The target is a CoA-binding domain-containing protein from Actinomycetes.

Target sequence: MTATDDLIERILRDYDTITVVGASVDPAKAAHDVPAYMQHRGWRIIPVNPHADEILGEPVYRTLADVPEQVGLVDVFRPAEFTPDIARQAVAAGATALWLQLGIRSAEAREIAESAGLLYVEDRCLIIEQRRTQISRRSA

Starting nanobody, numbered sequentially along the chain: QLQLVESGGGLVQAGGSMRLSCAASGTIDDFVGGWHRQAPGKQRELVAKIFLEYSLEDDSVKGRFTISRDNTKNTVYLQMNSLKVEDTAVYYCAAREFGSPEFAYWGQGTQVTVSS

All structures here are predicted, and every statement about binding is computed from their interfaces rather than measured.

The first trial, Lys49His + Glu53Leu in the binder's CDR2, is predicted to weaken binding relative to the start. Lys49 forms a salt bridge with target Asp33 and a hydrogen bond to the backbone of target Pro27, while Glu53 only grazes the target's Tyr37, His40 and Arg41. The variant cannot be placed reliably. Losing the long, charged lysine is a plausible cost, but the two edits are not separated here.

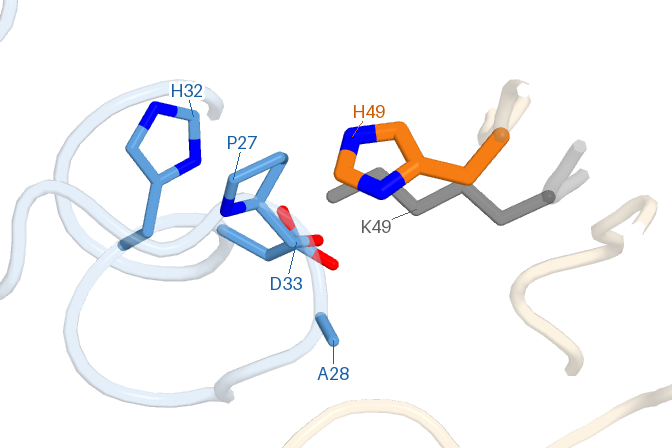
Lys49His beside target Pro27, Ala28, His32 and Asp33, with the old side chain gray, the new one orange and target residues blue. Only one of the repeated predictions is pictured each time, with dashes for its possible hydrogen bonds; a bond that most other predictions lack is treated as absent in the text.

Pro101Asp, in CDR3, leaves predicted binding about the same. The proline skims the target's Ala28, Lys29 and Ala30, whereas the aspartate rests against Lys29 and hydrogen-bonds to the Ala30 backbone. Binder Phe103 loses its contact with Ala28, which may cancel the gain. The start remains the running best.

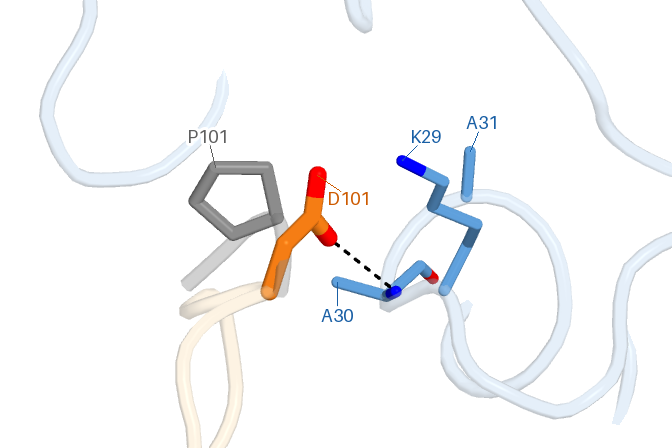
Pro101Asp with target Lys29, Ala30 and Ala31.

The calculation disfavors Glu53Tyr in CDR2. This replaces an acid near target His40 and Arg41 with a bulky neutral ring. There is no dependable model of the new contacts, but a negative charge may suit that patch better.

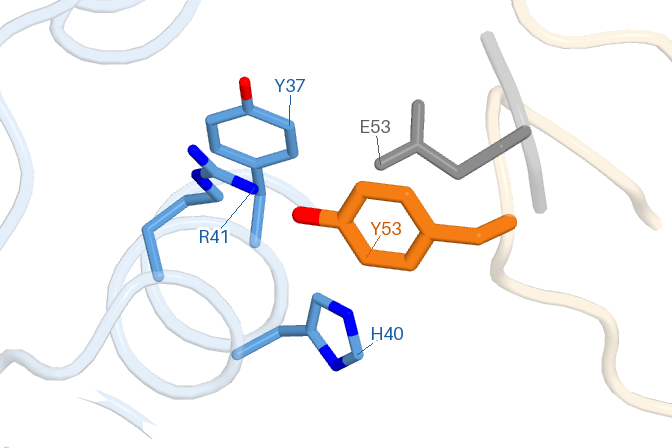
Glu53Tyr near target Tyr37, His40 and Arg41.

Phe31Leu + Glu57Tyr, in CDR1 and CDR2 respectively, is predicted to destabilize the complex. Neither original residue touches the target consistently, and the variant's position is uncertain, so the contacts do not explain this result.

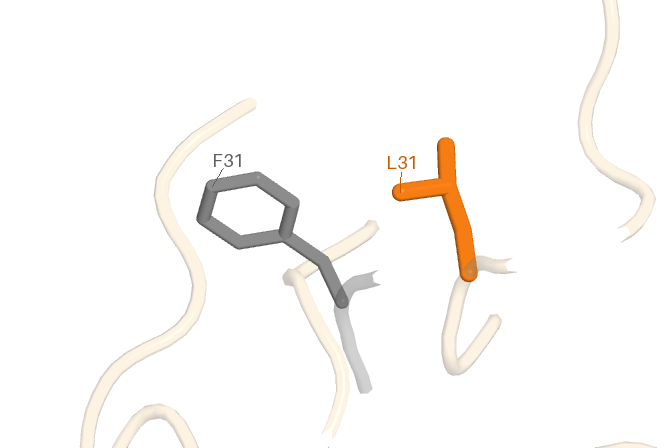
Phe31Leu, with no target residue close enough to draw.

With Tyr54Thr in CDR2, binding is predicted to weaken. The tyrosine lies against His40 on a target helix. Threonine is probably too short to replace that ring contact, although the prediction does not settle where it sits.

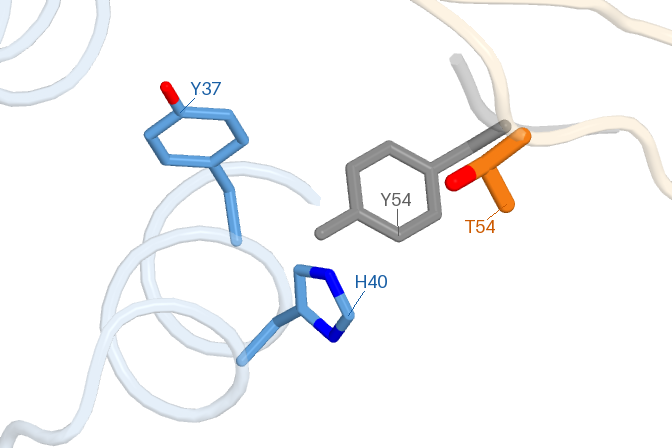
Tyr54Thr alongside target Tyr37 and His40.

Gly99Ser + Phe103Tyr, both in CDR3, makes little difference to the calculation. Serine settles against target Leu102, which glycine only brushes, and tyrosine keeps the phenylalanine's contact with target Ala28. Meanwhile binder Phe98 loses touch with target Ile128, so this looks like an even trade. Neither edit is kept.

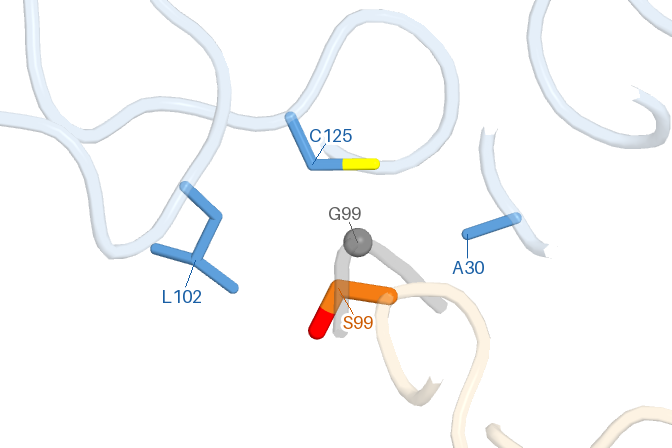
Gly99Ser with target Ala30, Leu102 and Cys125.

Phe51Tyr in CDR2 is disfavored by the calculation. The phenylalanine sits against target Asp33 and Ile127, and tyrosine lengthens that ring with a hydroxyl. The site may lack room or a hydrogen-bond partner for the extra group, though no reliable bound structure shows this.

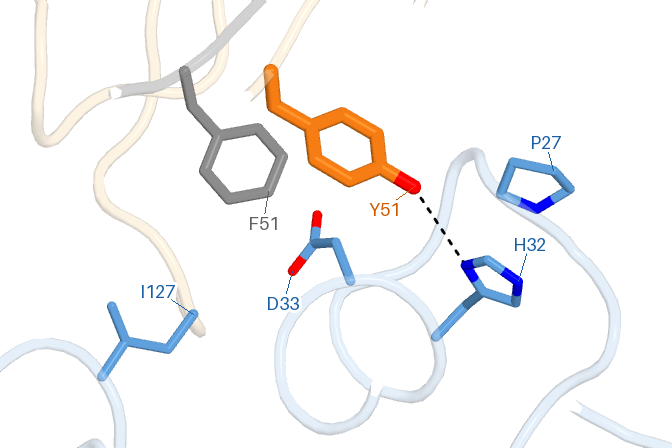
Phe51Tyr among target Pro27, His32, Asp33 and Ile127.

Phe51His + Leu52Trp is predicted to weaken binding greatly. In the running best, these CDR2 neighbors cover the target's Asp33, Ile127, Tyr37 and Arg131. A polar ring at 51 and a much larger side chain at 52 could each disturb that packing. The variant's placement is doubtful, and the loss cannot be assigned to either edit alone.

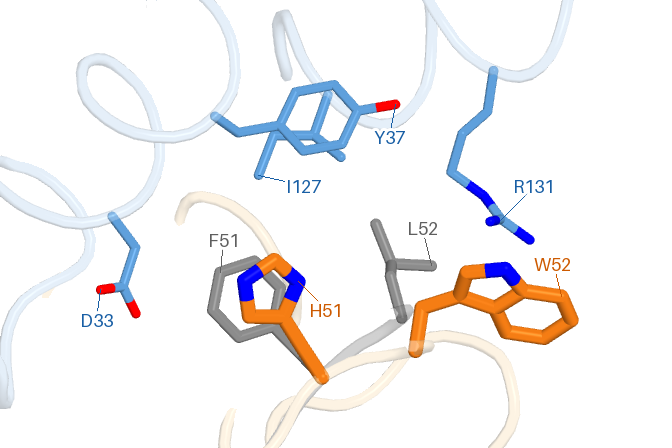
Phe51His + Leu52Trp laid onto the earlier design's pose, with target Asp33, Tyr37, Ile127 and Arg131.

In CDR1, Asp30Gly is predicted to destabilize the complex. The aspartate makes only glancing contact with target Arg131, and the glycine variant has no well-defined bound position. The edit may remove a useful charge attraction or make the loop too flexible. The start is still the running best.

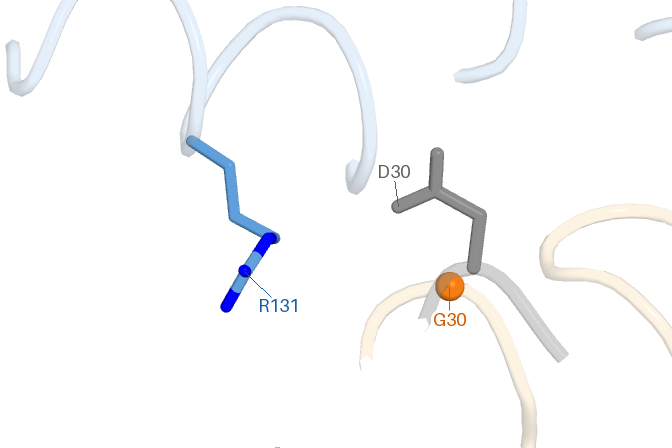
Asp30Gly near target Arg131.

Phe51Ile is predicted to strengthen binding greatly. Isoleucine keeps the contact with target Asp33 and leans on Tyr37 in place of Ile127. Nearby, binder Glu53 now lies against target Tyr37 and hydrogen-bonds to both Tyr37 and His40, although binder Arg96 gives up its hydrogen bond to the target's Ala28 backbone. A reasonable inference is that the smaller, branched side chain lets CDR2 seat more closely on the helix, so some of the benefit comes through a neighbor. This variant becomes the running best.

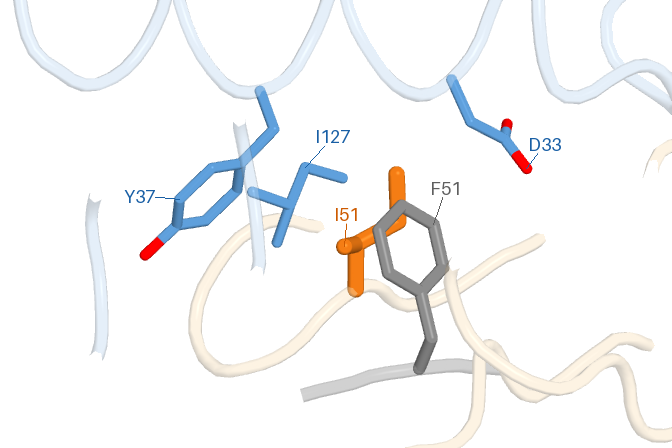
Phe51Ile with target Asp33, Tyr37 and Ile127.

On that background, Glu102Ile + Phe103Tyr in CDR3 is disfavored by the calculation. Glu102 lightly touches target Ala28 and Lys29, while isoleucine finds no lasting contact. The ring at 103 stays against Ala28 either way. Binder Pro101 also loses a backbone-to-backbone hydrogen bond with target Ala30, suggesting that the pair shifts the loop. Both edits are dropped.

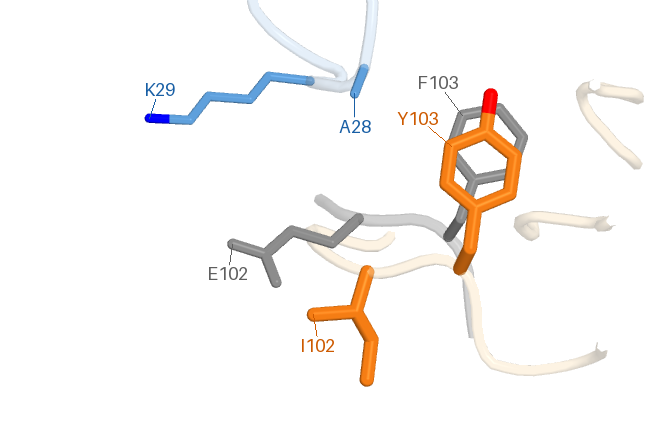
Glu102Ile + Phe103Tyr beside target Ala28 and Lys29.

Ile51Leu is predicted to weaken binding. Leucine still meets target Tyr37 and reaches Ile127, but it leaves Asp33. Since the two side chains are the same size and similarly hydrophobic, shape is the likely difference: isoleucine branches closer to the backbone and may fill this space better. Ile51 stays.

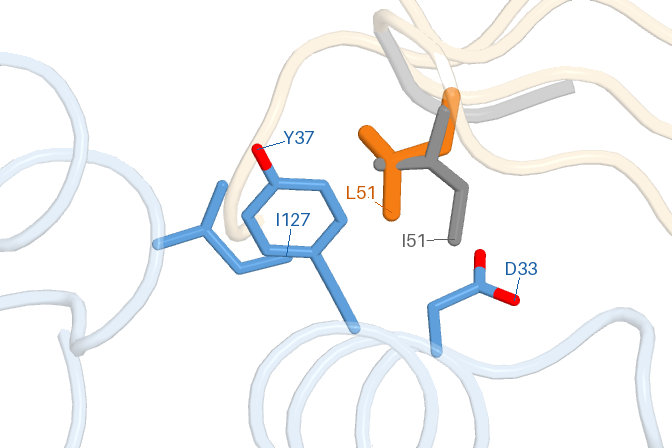
Ile51Leu among target Asp33, Tyr37 and Ile127.

The calculation strongly disfavors Glu53Val. In the running best, the glutamate hydrogen-bonds to target Tyr37 and His40 and forms a salt bridge with Arg41. The variant yields no trustworthy arrangement, but valine's nonpolar side chain can make none of these bonds, which probably accounts for the large loss.

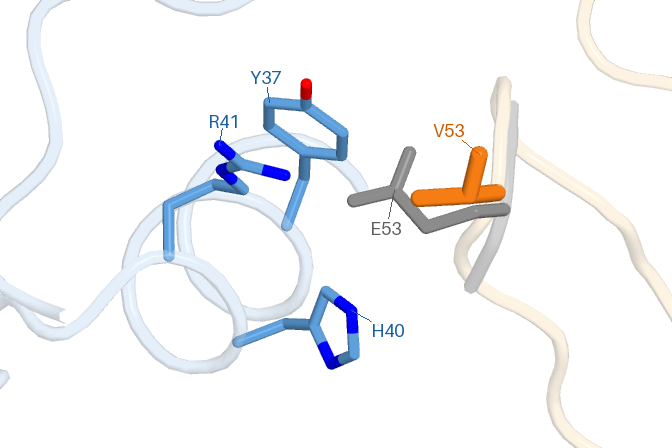
Glu53Val with target Tyr37, His40 and Arg41.

Ile51Phe + Glu53Leu is predicted to destabilize the complex severely. It restores the ring where isoleucine fits against target Asp33 and Tyr37, and removes the acid facing His40 and Arg41. The new contacts are unresolved. Earlier single edits suggest that both changes hurt, without showing how the cost divides here.

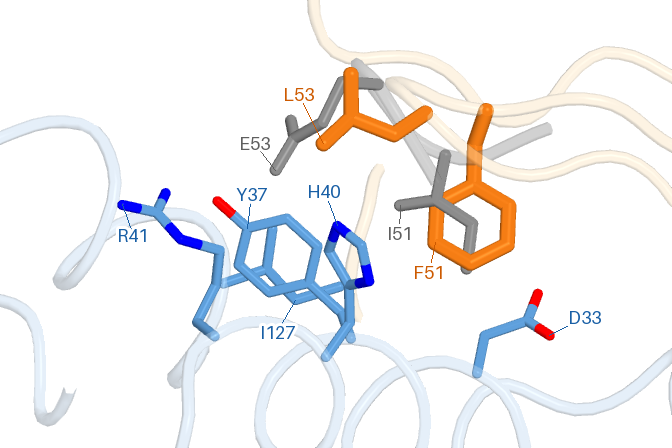
Ile51Phe + Glu53Leu with target Asp33, Tyr37, His40, Arg41 and Ile127.

Pro101Asp, now tried with Ile51 present, is predicted to strengthen binding. Like the proline, aspartate hydrogen-bonds to the backbone of target Ala30, and it adds contact with Lys29, whose positive charge should suit an acid. Binder Arg96 regains its hydrogen bond to the target's Ala28 backbone and nestles against that residue, while binder Ile51 reaches target Ile127. In exchange, binder Lys49 and Arg96 lose packing against target Asp33, and Arg96 also against Ala30. The same edit is neutral in the starting design, so its value appears to depend on how CDR2 is seated. Asp101 joins the running best.

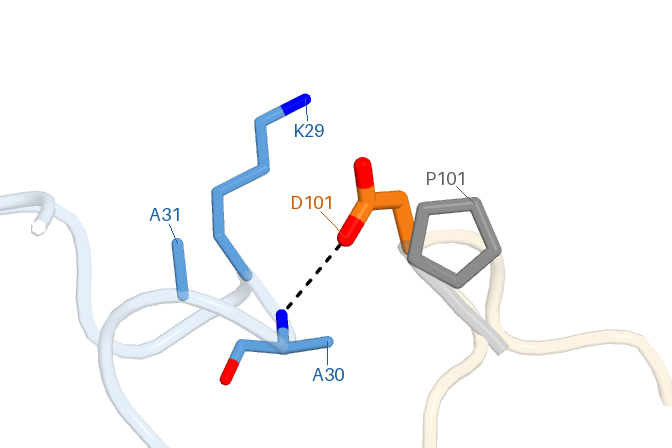
Pro101Asp beside target Lys29, Ala30 and Ala31.

Glu53Asp + Ser55Thr, in CDR2, is favored by the calculation. The shorter acid keeps the salt bridge to target Arg41 and the hydrogen bond to His40. It lets go of Tyr37 but adds a hydrogen bond from its own backbone to His40. Neither serine nor threonine at 55 engages the target steadily, and binder Leu46 loses contact with target Ala28. A closer fit at His40 could explain the gain, but neither edit is tested alone. Both are carried forward.

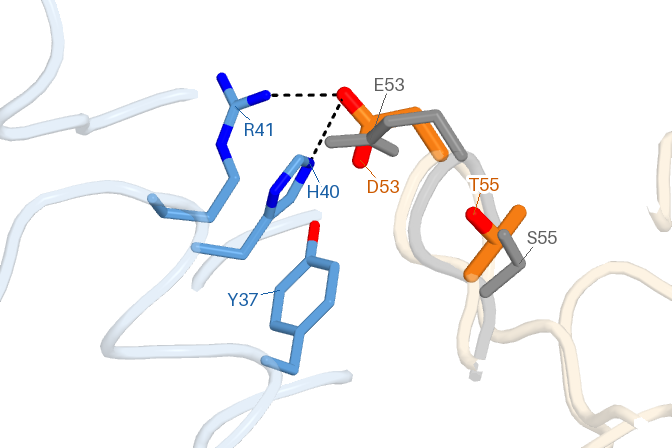
Glu53Asp + Ser55Thr with target Tyr37, His40 and Arg41.

The best design overall carries Phe51Ile + Glu53Asp + Ser55Thr + Pro101Asp. Its interface is modelled with confidence, and it is predicted to bind far more strongly than the start.

Final sequence: QLQLVESGGGLVQAGGSMRLSCAASGTIDDFVGGWHRQAPGKQRELVAKIILDYTLEDDSVKGRFTISRDNTKNTVYLQMNSLKVEDTAVYYCAAREFGSDEFAYWGQGTQVTVSS

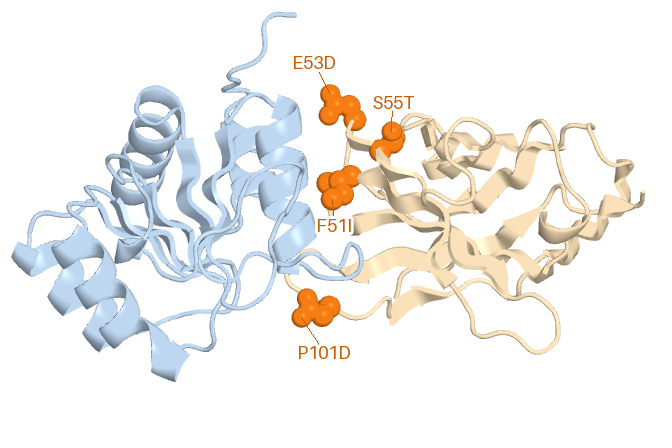
The whole final complex, with the target pale blue, the binder pale orange and the side chains that differ from the start as orange spheres.

For this target, the predictions favor a CDR2 that combines compact hydrophobic packing with matched charges. Isoleucine is preferred at binder position 51, against target Asp33, Tyr37 and Ile127. Position 53 is best served by an acid facing target His40 and Arg41, with aspartate coming out ahead when paired with Thr55. On either side, binder Leu52 covers target Tyr37 and Arg131, and the ring of binder Tyr54 lies along target Ala36, Tyr37 and His40.

The favored design also keeps positive charges at binder Lys49 and Arg96, which pair with target Asp33 and hydrogen-bond to the backbone of the target loop around Pro27. Binder Phe98 supplies an aromatic surface for target Ile127 and Ile128. Once Ile51 is in place, aspartate is preferred at binder position 101, beside target Lys29 and Ala30.

The predictions argue against aromatic rings or leucine at binder position 51, hydrophobic replacements for the acid at 53, threonine at 54 and glycine at 30. They also suggest judging each edit in context, since one that looks neutral can become favorable after another loop changes.